Engineer: The target is an ABC transporter ATP-binding protein from Bacteroidota, possibly just one domain: MMSGLLRVEHLSVCFHSQPVLSDISFSLPVGDIIAIVGASGCGKSTLLNVIGGIITDYRGNVTFADVPVSKTVRGYMPQNLGLMGWKKVRDNIFISRDINKVIGVSDSEATDIIDELGIGDLLDRYPSELSGGQRQRVALARLFVSNPDILMMDEPFSALDTITADMSRELFLRLWQKRRTTTIFTTHNLHEAVLLGQHIMIMGKNPGRVLQVVDNRMFGREADYDEEFYTKTVCRLQVIMKNEYR

The starting binder is a nanobody: DVQLVESGGGLVQPGGSLRLSCAASGFTEGLLAAGWFRQAPGKEREFIGAIDLSGGSTYYAVSEKGRFTISRDNSKNTLYLQMNSLRPEDTAVYYCAASSFWFTGQTDPEDYRYWGQGTLVTVSS

The two are predicted to dock like this:
């Protein structure tokens, strides 16, 4: 629907006079995925909270397709998934319709999303009755059903075992590929950043700042997979991370 | 995608001036930084200066301060490098570069995703 960019320009955040984010500037094409990688405490979640509208006291500008980001529909999956334990799976998935009156996707498209995630039999259960992987798929359904302009995920796969995480990443990519939702996710896992990020932003800390944004040419090139290039990319990211002292 | 093309290189006498141009085409709306590098034969690529495309601030290598000026013409998607008081040691291939992010001190060639083919400047009598 929208063409254009997510633009973050000269974004700075101070908390109690301490800089948390300093002069962050980057752009992301609408419909693309950016992975944000950085050390614990570098401000990755703060950056998501600014874009998501939770933090409003900041300097700089954040626009999406030439309008202030505050005028966009933003979907956010926190690290703990943010599911309401006292509500059924169905009610969690469709919460945006109830609280924010966000139209979201059509009922037929919502059914397709739920079927693609394999959670149709779980709609009348509660989150406590689900496995970790099932809860994560419910959180993904909630994100896509809301039809956001910007989809944000904070460490979305970190609590899952390797097999479940691989499966969940594949499900996310299938949903994303059909919808091309502009996506920002954080991760500490460089392998995950290379698998899912069309762009990879490396953040420094004290304060949080951009160290580099890598254009990941491995994304979407499974038929042209180059193990040597993949390994070099991960190693390059590791070197950048090790040099963050500067 | 973005394509960058440098022009304006050539032979100039010591003490002379030259203006290089870098025309950008393609998806240029996503660029937040642009700059100039040069490479003399047998040497590594050397940072000259860069401009913050959103704020207009410029940053120059200390050694080039005062002789070289970066400017731009947004109507033509063109970046310029004005070089004055040229010396034989300025002889090099000059490259423009651009990226989708900006930070102060962005002097490393690896910080720039897009590169032109270069234009040769020779300073000789």
């Amino acid at each position: 629907m929208m063409s254009g960019l997510l633009r973050v320009e000269h974004l700075s955040v101070c908390f109690h006079s301490q800089p948390v984010l300093s002069d962050i500037s980057f752009s992301l094409p609408v419909g693309d995925i950016i992975a944000i990688v950085g050390a614990s405490g570098c401000g990755k979640s703060t950056l998501l909270n600014v874009i998501g509208g939770i933090i409003t006291d900041y300097r700089g500008n954040v626009t999406f397709a030439d309008v202030p980001v505050s005028k966009t529909v933003r979907g956010y999956m926190p690290q703990n998934l943010g599911l309401m334990g006292w509500k059924k799976v169905r009610d969690n998935i469709f919460i945006s319709r109830d609280i924010n009156k966000v139209i979201g996707v059509s009922d037929s498209e919502a059914t397709d999303i739920i079927d693609e995630l394999g959670i149709g039999d779980l709609l009348d259960r509660y989150p406590s009755e689900l496995s970790g992987g099932q809860r994560q798929r419910v959180a993904l359904a909630r994100l896509f059903v809301s039809n956001p302009d910007i989809l944000m995920m904070d460490e979305p796969f970190s609590a899952l075992d390797t097999i479940t995480a691989d499966m969940s990443r594949e499900l996310f990519l299938r949903l994303w590929q059909k919808r091309r939702t502009t996506t920002i996710f954080t991760t500490h896992n460089l392998h995950e950043a290379v698998l899912l990020g069309q762009h990879i932003m490396i953040m420094g800390k004290n304060p949080g700042r951009v160290l580099q944004v890598v254009d990941n040419r491995m994304f979407g090139r499974e038929a042209d997979y180059d193990e040597e290039f993949y390994t070099k990319t991960v190693c390059r990211l590791q070197v950048i991370m090790k040099n963050e002292y500067r | 995608d973005v394509q960058l093309v440098e022009s304006g290189g050539g032979l100039v006498q010591p003490g002379g001036s030259l203006r290089l141009s870098c025309a950008a085409s393609g998806f240029t709306e996503g660029l937040l930084a642009a700059g100039w590098f040069r490479q003399a034969p047998g040497k590594e690529r050397e940072f000259i200066g860069a401009i913050d495309l959103s704020g207009g601030s410029t940053y120059y290598a200390v050694s080039e301060k005062g002789r070289f000026t970066i400017s731009r013409d947004n109507s033509k998607n063109t970046l310029y490098l004005q070089m004055n008081s040229l010396r034989p040691e300025d002889t090099a291939v000059y490259y423009c570069a651009a990226s989708s992010f900006w930070f102060t001190g962005q002097t490393d060639p690896e910080d720039y995703r897009y590169w032109g083919q270069g234009t040769l400047v020779t300073v000789s009598s």

Where does it sit?

Analyst: On target strands that include L5 to H10, S25 to S27 and L211 to D215. Its CDR3 loop pairs with the backbone of target S25 and S27, while CDR1 and CDR2 add contacts nearby. Numbering is sequential along each chain, not an antibody scheme. Every structure here, and every gain, loss or lack of change, is computed rather than measured.

Engineer: What comes of E to Q at position 29 with T to H at position 104?

Analyst: Predicted binding is greatly reduced, so the starting nanobody remains the working design. Binder E29 hydrogen-bonds through its backbone to target R7, while binder T104 has no lasting contact. The variant has no reliable pose, and these contacts don't explain why.

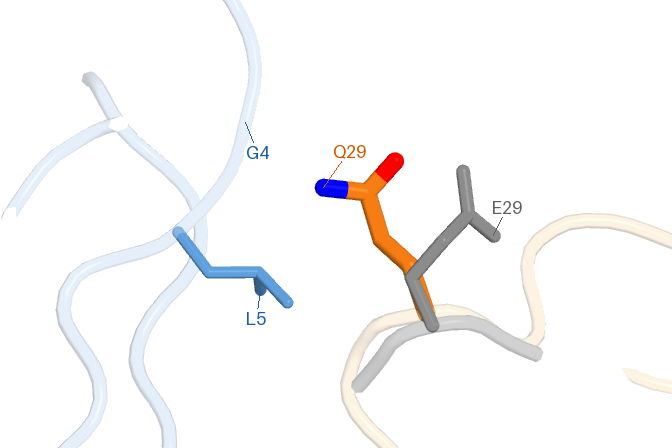
E to Q at position 29, overlaid on the earlier pose near target G4 and L5, with the old side chain gray, the new orange and the target blue. Each close-up shows one of several predicted models, with close polar atoms joined by dashes; the description keeps to bonds found in a majority of the models.

Engineer: And F to N at position 27 with D to L at position 52?

Analyst: The pair is predicted to diminish binding sharply, leaving the pose uncertain. Binder F27 rests against target L5, and binder D52 hydrogen-bonds to target H10. Asparagine offers less nonpolar surface and leucine's side chain cannot hydrogen-bond, so either could be responsible.

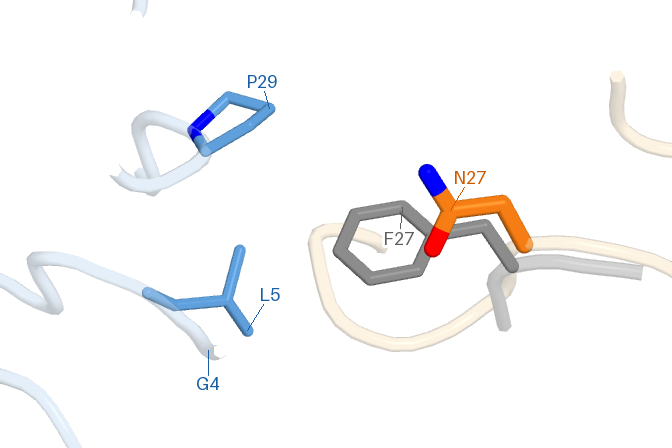
F to N at position 27, overlaid on the earlier pose beside target G4, L5 and P29.

Engineer: What about E to S at position 29 with D to E at position 52?

Analyst: Predicted binding is much reduced, with no dependable placement. Glutamate keeps the charge of binder D52, but its extra length may spoil the bond to target H10. This step cannot separate the replacements.

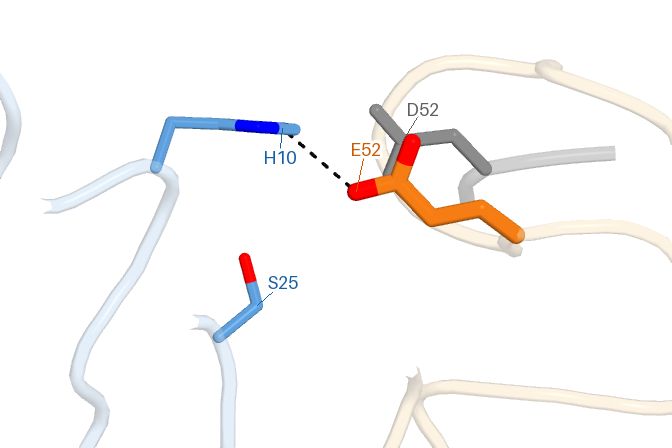
D to E at position 52, with target H10 and S25.

Engineer: G to Y at position 55 with W to L at position 102?

Analyst: These are predicted to diminish binding greatly. Binder G55 only grazes target H10, and binder W102 pairs backbones with target S25. The new pose is unclear; tyrosine might crowd the site, or leucine might support the pairing less well.

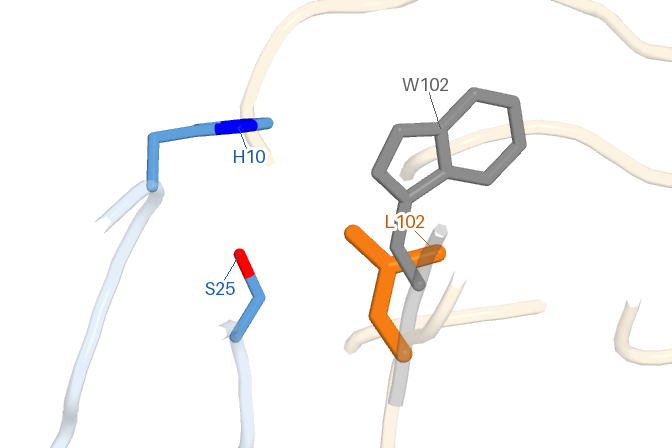
W to L at position 102, with target H10 and S25.

Engineer: How does R to N at position 113 fare?

Analyst: Predicted binding is heavily reduced, and no clear pose emerges. Binder R113 lies against target D215 and forms a salt bridge with it. Asparagine is shorter and neutral, so losing that charge pair is the likely cause.

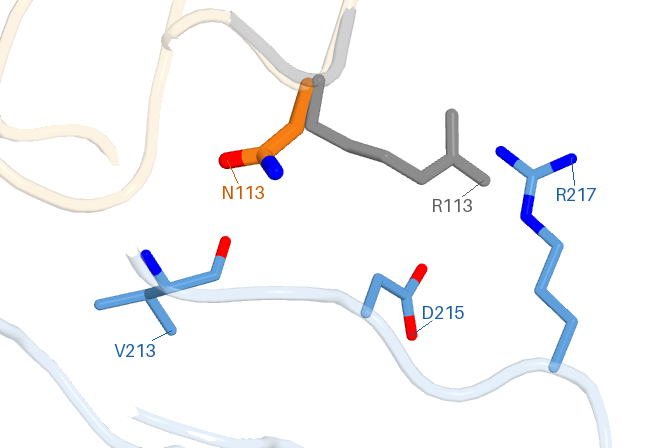
R to N at position 113, overlaid on the earlier pose near target V213, D215 and R217.

Engineer: Take G to I at position 30 with D to N at position 111.

Analyst: Together they are predicted to diminish binding severely. The backbone of binder G30 hydrogen-bonds to target S27, while binder D111 just brushes target Q212. The variant cannot be placed reliably, and this step alone singles out neither replacement.

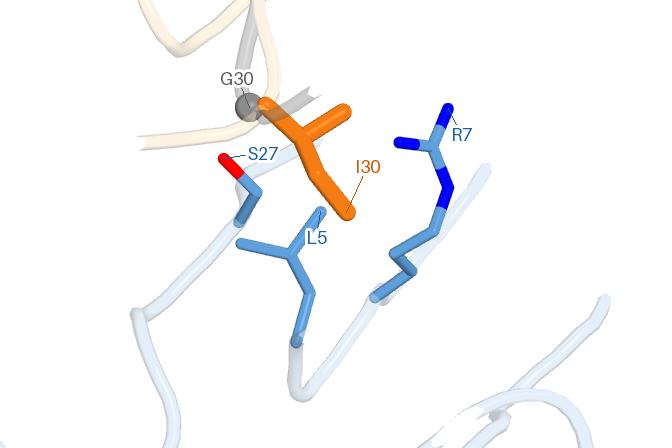
G to I at position 30, overlaid on the earlier pose beside target L5, R7 and S27.

Engineer: And G to R at position 30 alone?

Analyst: Predicted binding is sharply reduced, with the pose unresolved. Glycine fits tight spaces and allows unusual backbone angles, so a large side chain may prevent the close approach to target S27.

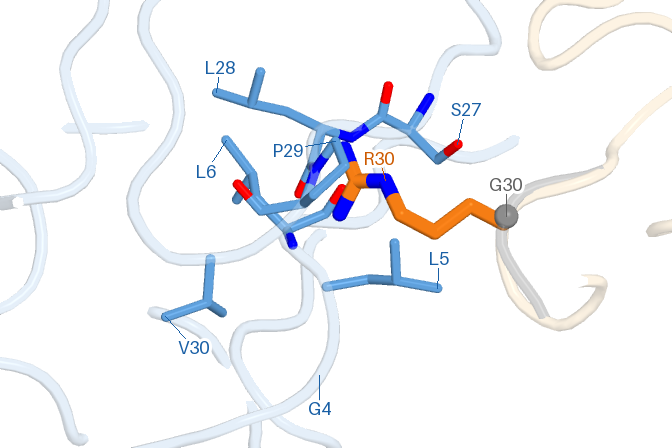
G to R at position 30, overlaid on the earlier pose near target L5, S27 and P29.

Engineer: G to Q at position 30 with G to Y at position 55?

Analyst: Predicted binding is again greatly reduced, without a trustworthy pose. Bulk replaces the binder glycines next to target S27 and H10. That fits a need for glycine at position 30, though the tyrosine may contribute.

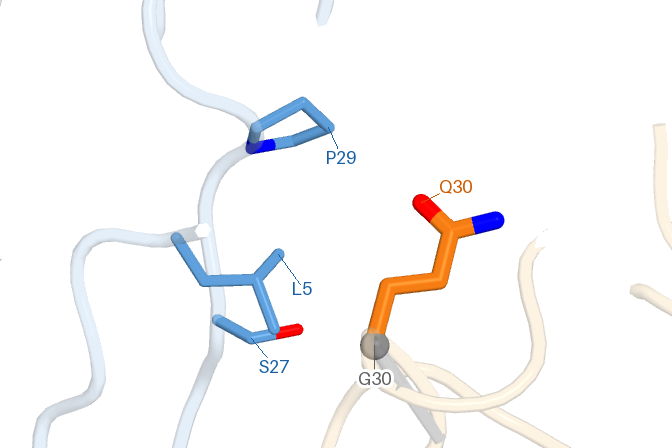
G to Q at position 30, overlaid on the earlier pose beside target L5, S27 and P29.

Engineer: What follows from L to E at position 32 with S to R at position 100?

Analyst: A large reduction in predicted binding, and no settled placement. Binder L32 covers target S25, F26 and S27, and binder S100 pairs backbones with that same S27. Burying charged groups there is probably costly.

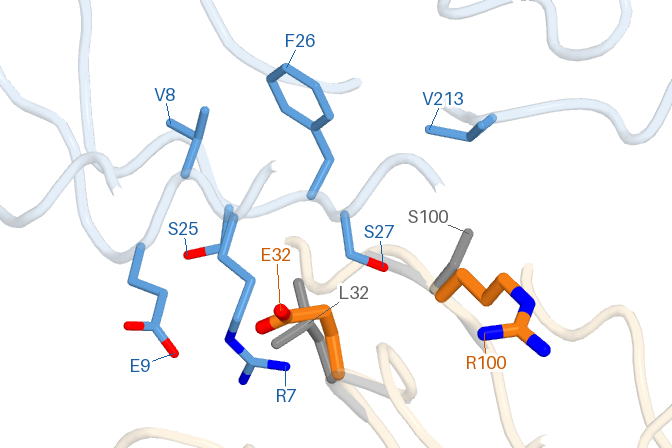
L to E at position 32 and S to R at position 100, overlaid on the earlier pose near target S25, F26 and S27.

Engineer: What does D to N at position 111 do by itself?

Analyst: It is predicted to diminish binding greatly, leaving no reliable pose. The replacement removes a charge, but binder D111 hardly meets target Q212, so the contacts don't account for the loss.

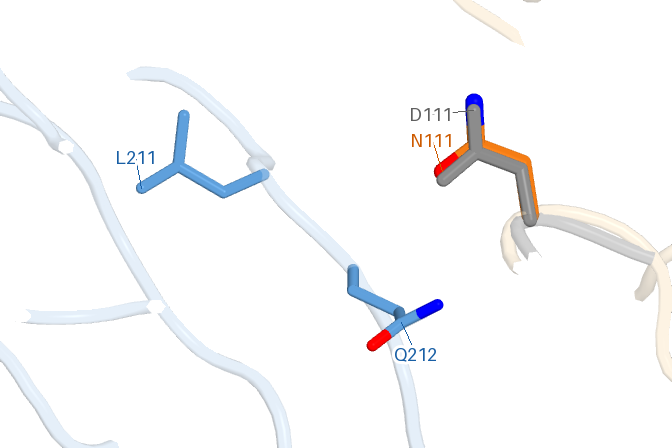
D to N at position 111, overlaid on the earlier pose beside target L211 and Q212.

Engineer: E to S at position 29 with L to A at position 32?

Analyst: Predicted binding is strongly reduced. The pose is uncertain, but alanine probably cannot cover target S25 to S27 as leucine does. The serine, where the binder backbone bonds to target R7, may also matter.

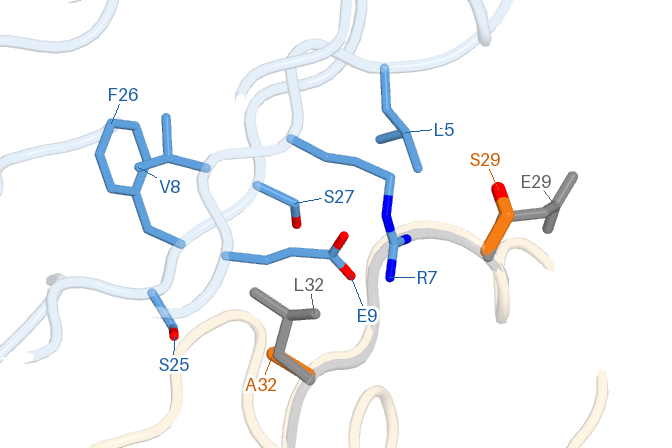
L to A at position 32 and E to S at position 29, overlaid on the earlier pose near target R7, S25, F26 and S27.

Engineer: How does S to K at position 54 with S to L at position 100 fare?

Analyst: It is predicted to diminish binding sharply, with no clear pose. Binder S54 hydrogen-bonds to target H10, and binder S100 pairs with the backbone of target S27. Larger side chains may disturb either contact. The working design is still the starting nanobody.

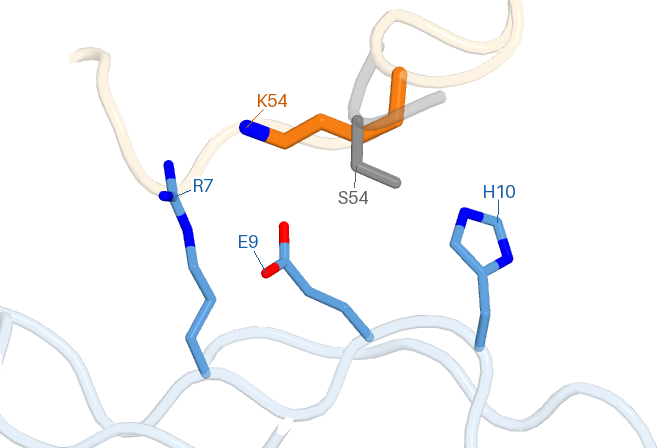
S to K at position 54, with target R7, E9 and H10.

Engineer: F to Y at position 101 with T to P at position 104?

Analyst: This step is predicted to boost binding greatly, and both replacements enter the working design. Binder Y101 keeps phenylalanine's packing against target F26, Q212 and V213, reaches V210, and hydrogen-bonds to the V213 backbone. Binder P104 lightly touches target D23, where threonine has no stable contact. Tyrosine seems to suit a nonpolar patch with accessible backbone, and proline may stiffen CDR3, but their shares are unknown.

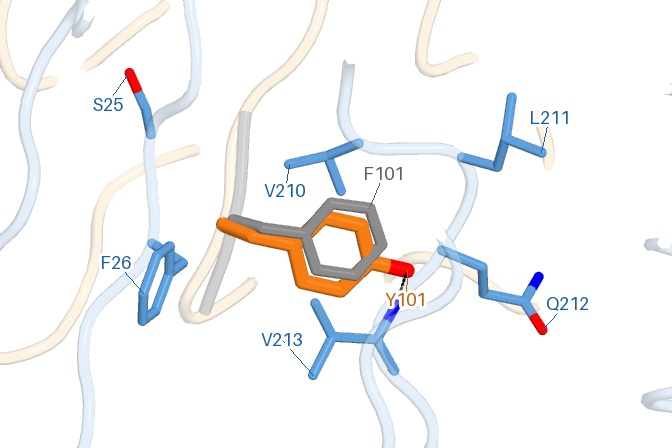
F to Y at position 101, with target F26, V210, Q212 and V213.

Engineer: On that working design, what about D to N at position 111?

Analyst: Predicted binding is improved, and the replacement is kept. Binder D111 only skims target L211 and Q212, whereas N111 hydrogen-bonds to the L211 backbone, plausibly because its amide can donate a bond that aspartate cannot. The same replacement is predicted to diminish binding in the starting nanobody, so its benefit apparently depends on binder Y101, P104 or both.

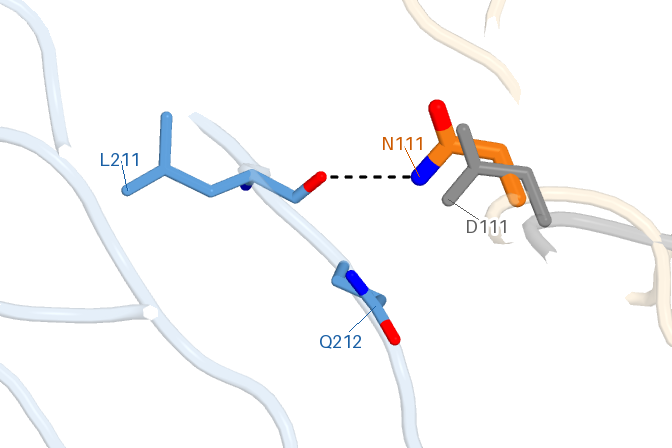
D to N at position 111, with target L211 and Q212.

Engineer: What comes of E to R at position 29?

Analyst: Predicted binding is essentially unchanged, so binder E29 stays. Binder R29 retains the backbone bond to target R7 and adds a salt bridge to target D66. The cost of displacing water may offset that new charge pair.

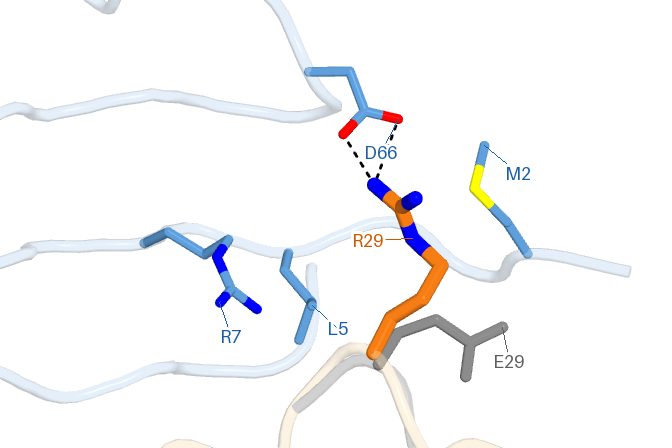
E to R at position 29, with target M2, L5, R7 and D66.

Engineer: F to M at position 27 with Y to T at position 101?

Analyst: Predicted binding is greatly reduced, and the pose shifts. Binder M27 loses phenylalanine's hold on target L5. Binder T101 still bonds to the target V213 backbone, but sits against H199, V213 and D215, giving up F26, V210 and Q212. Losing either aromatic ring could explain it.

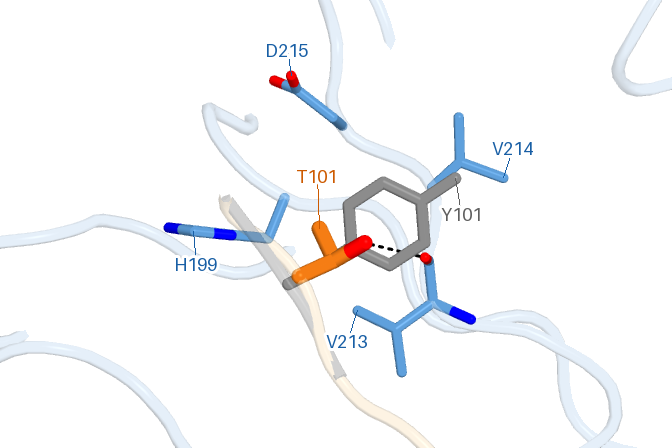
Y to T at position 101, with the old binder overlaid on the new pose near target H199, V213 and D215.

Engineer: And L to G at position 32?

Analyst: That is predicted to diminish binding. The pose changes, and binder G32 merely grazes target S27, where leucine spans S25 to S27. The missing nonpolar side chain is the likely reason.

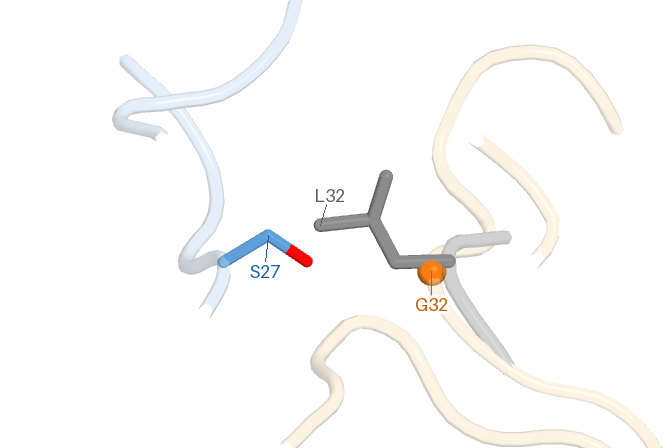
L to G at position 32, with the old binder overlaid on the new pose beside target S27.

Engineer: Which design comes out best?

Analyst: The one carrying Y101, P104 and N111, with predicted binding much improved over the start: DVQLVESGGGLVQPGGSLRLSCAASGFTEGLLAAGWFRQAPGKEREFIGAIDLSGGSTYYAVSEKGRFTISRDNSKNTLYLQMNSLRPEDTAVYYCAASSYWFPGQTDPENYRYWGQGTLVTVSS

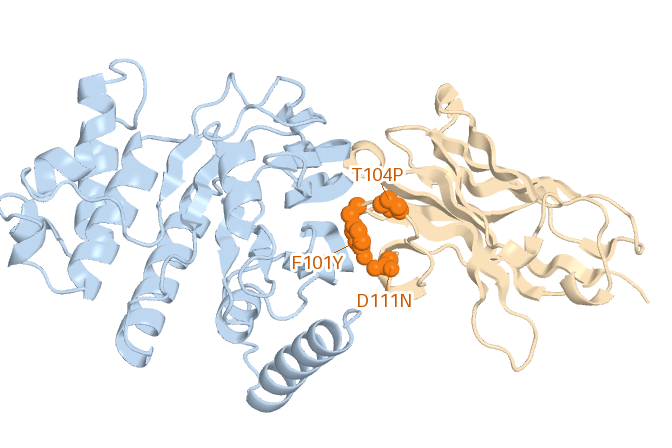
The final complex, with the target pale blue, the binder pale orange and the changed side chains as orange spheres.

Engineer: What does this target want from a binder?

Analyst: The predictions favor backbone pairing of binder S100 and W102 with target S27 and S25, supported by nonpolar packing: leucine at binder position 32, and probably aromatic rings at 27 and 101. They favor tyrosine at 101 together with proline at 104, and asparagine at 111 only in their company. They also favor keeping binder R113 opposite target D215, and probably binder D52 beside target H10. They argue against adding bulk at binder position 30, stripping the side chain at 32, and assuming that an added salt bridge will help.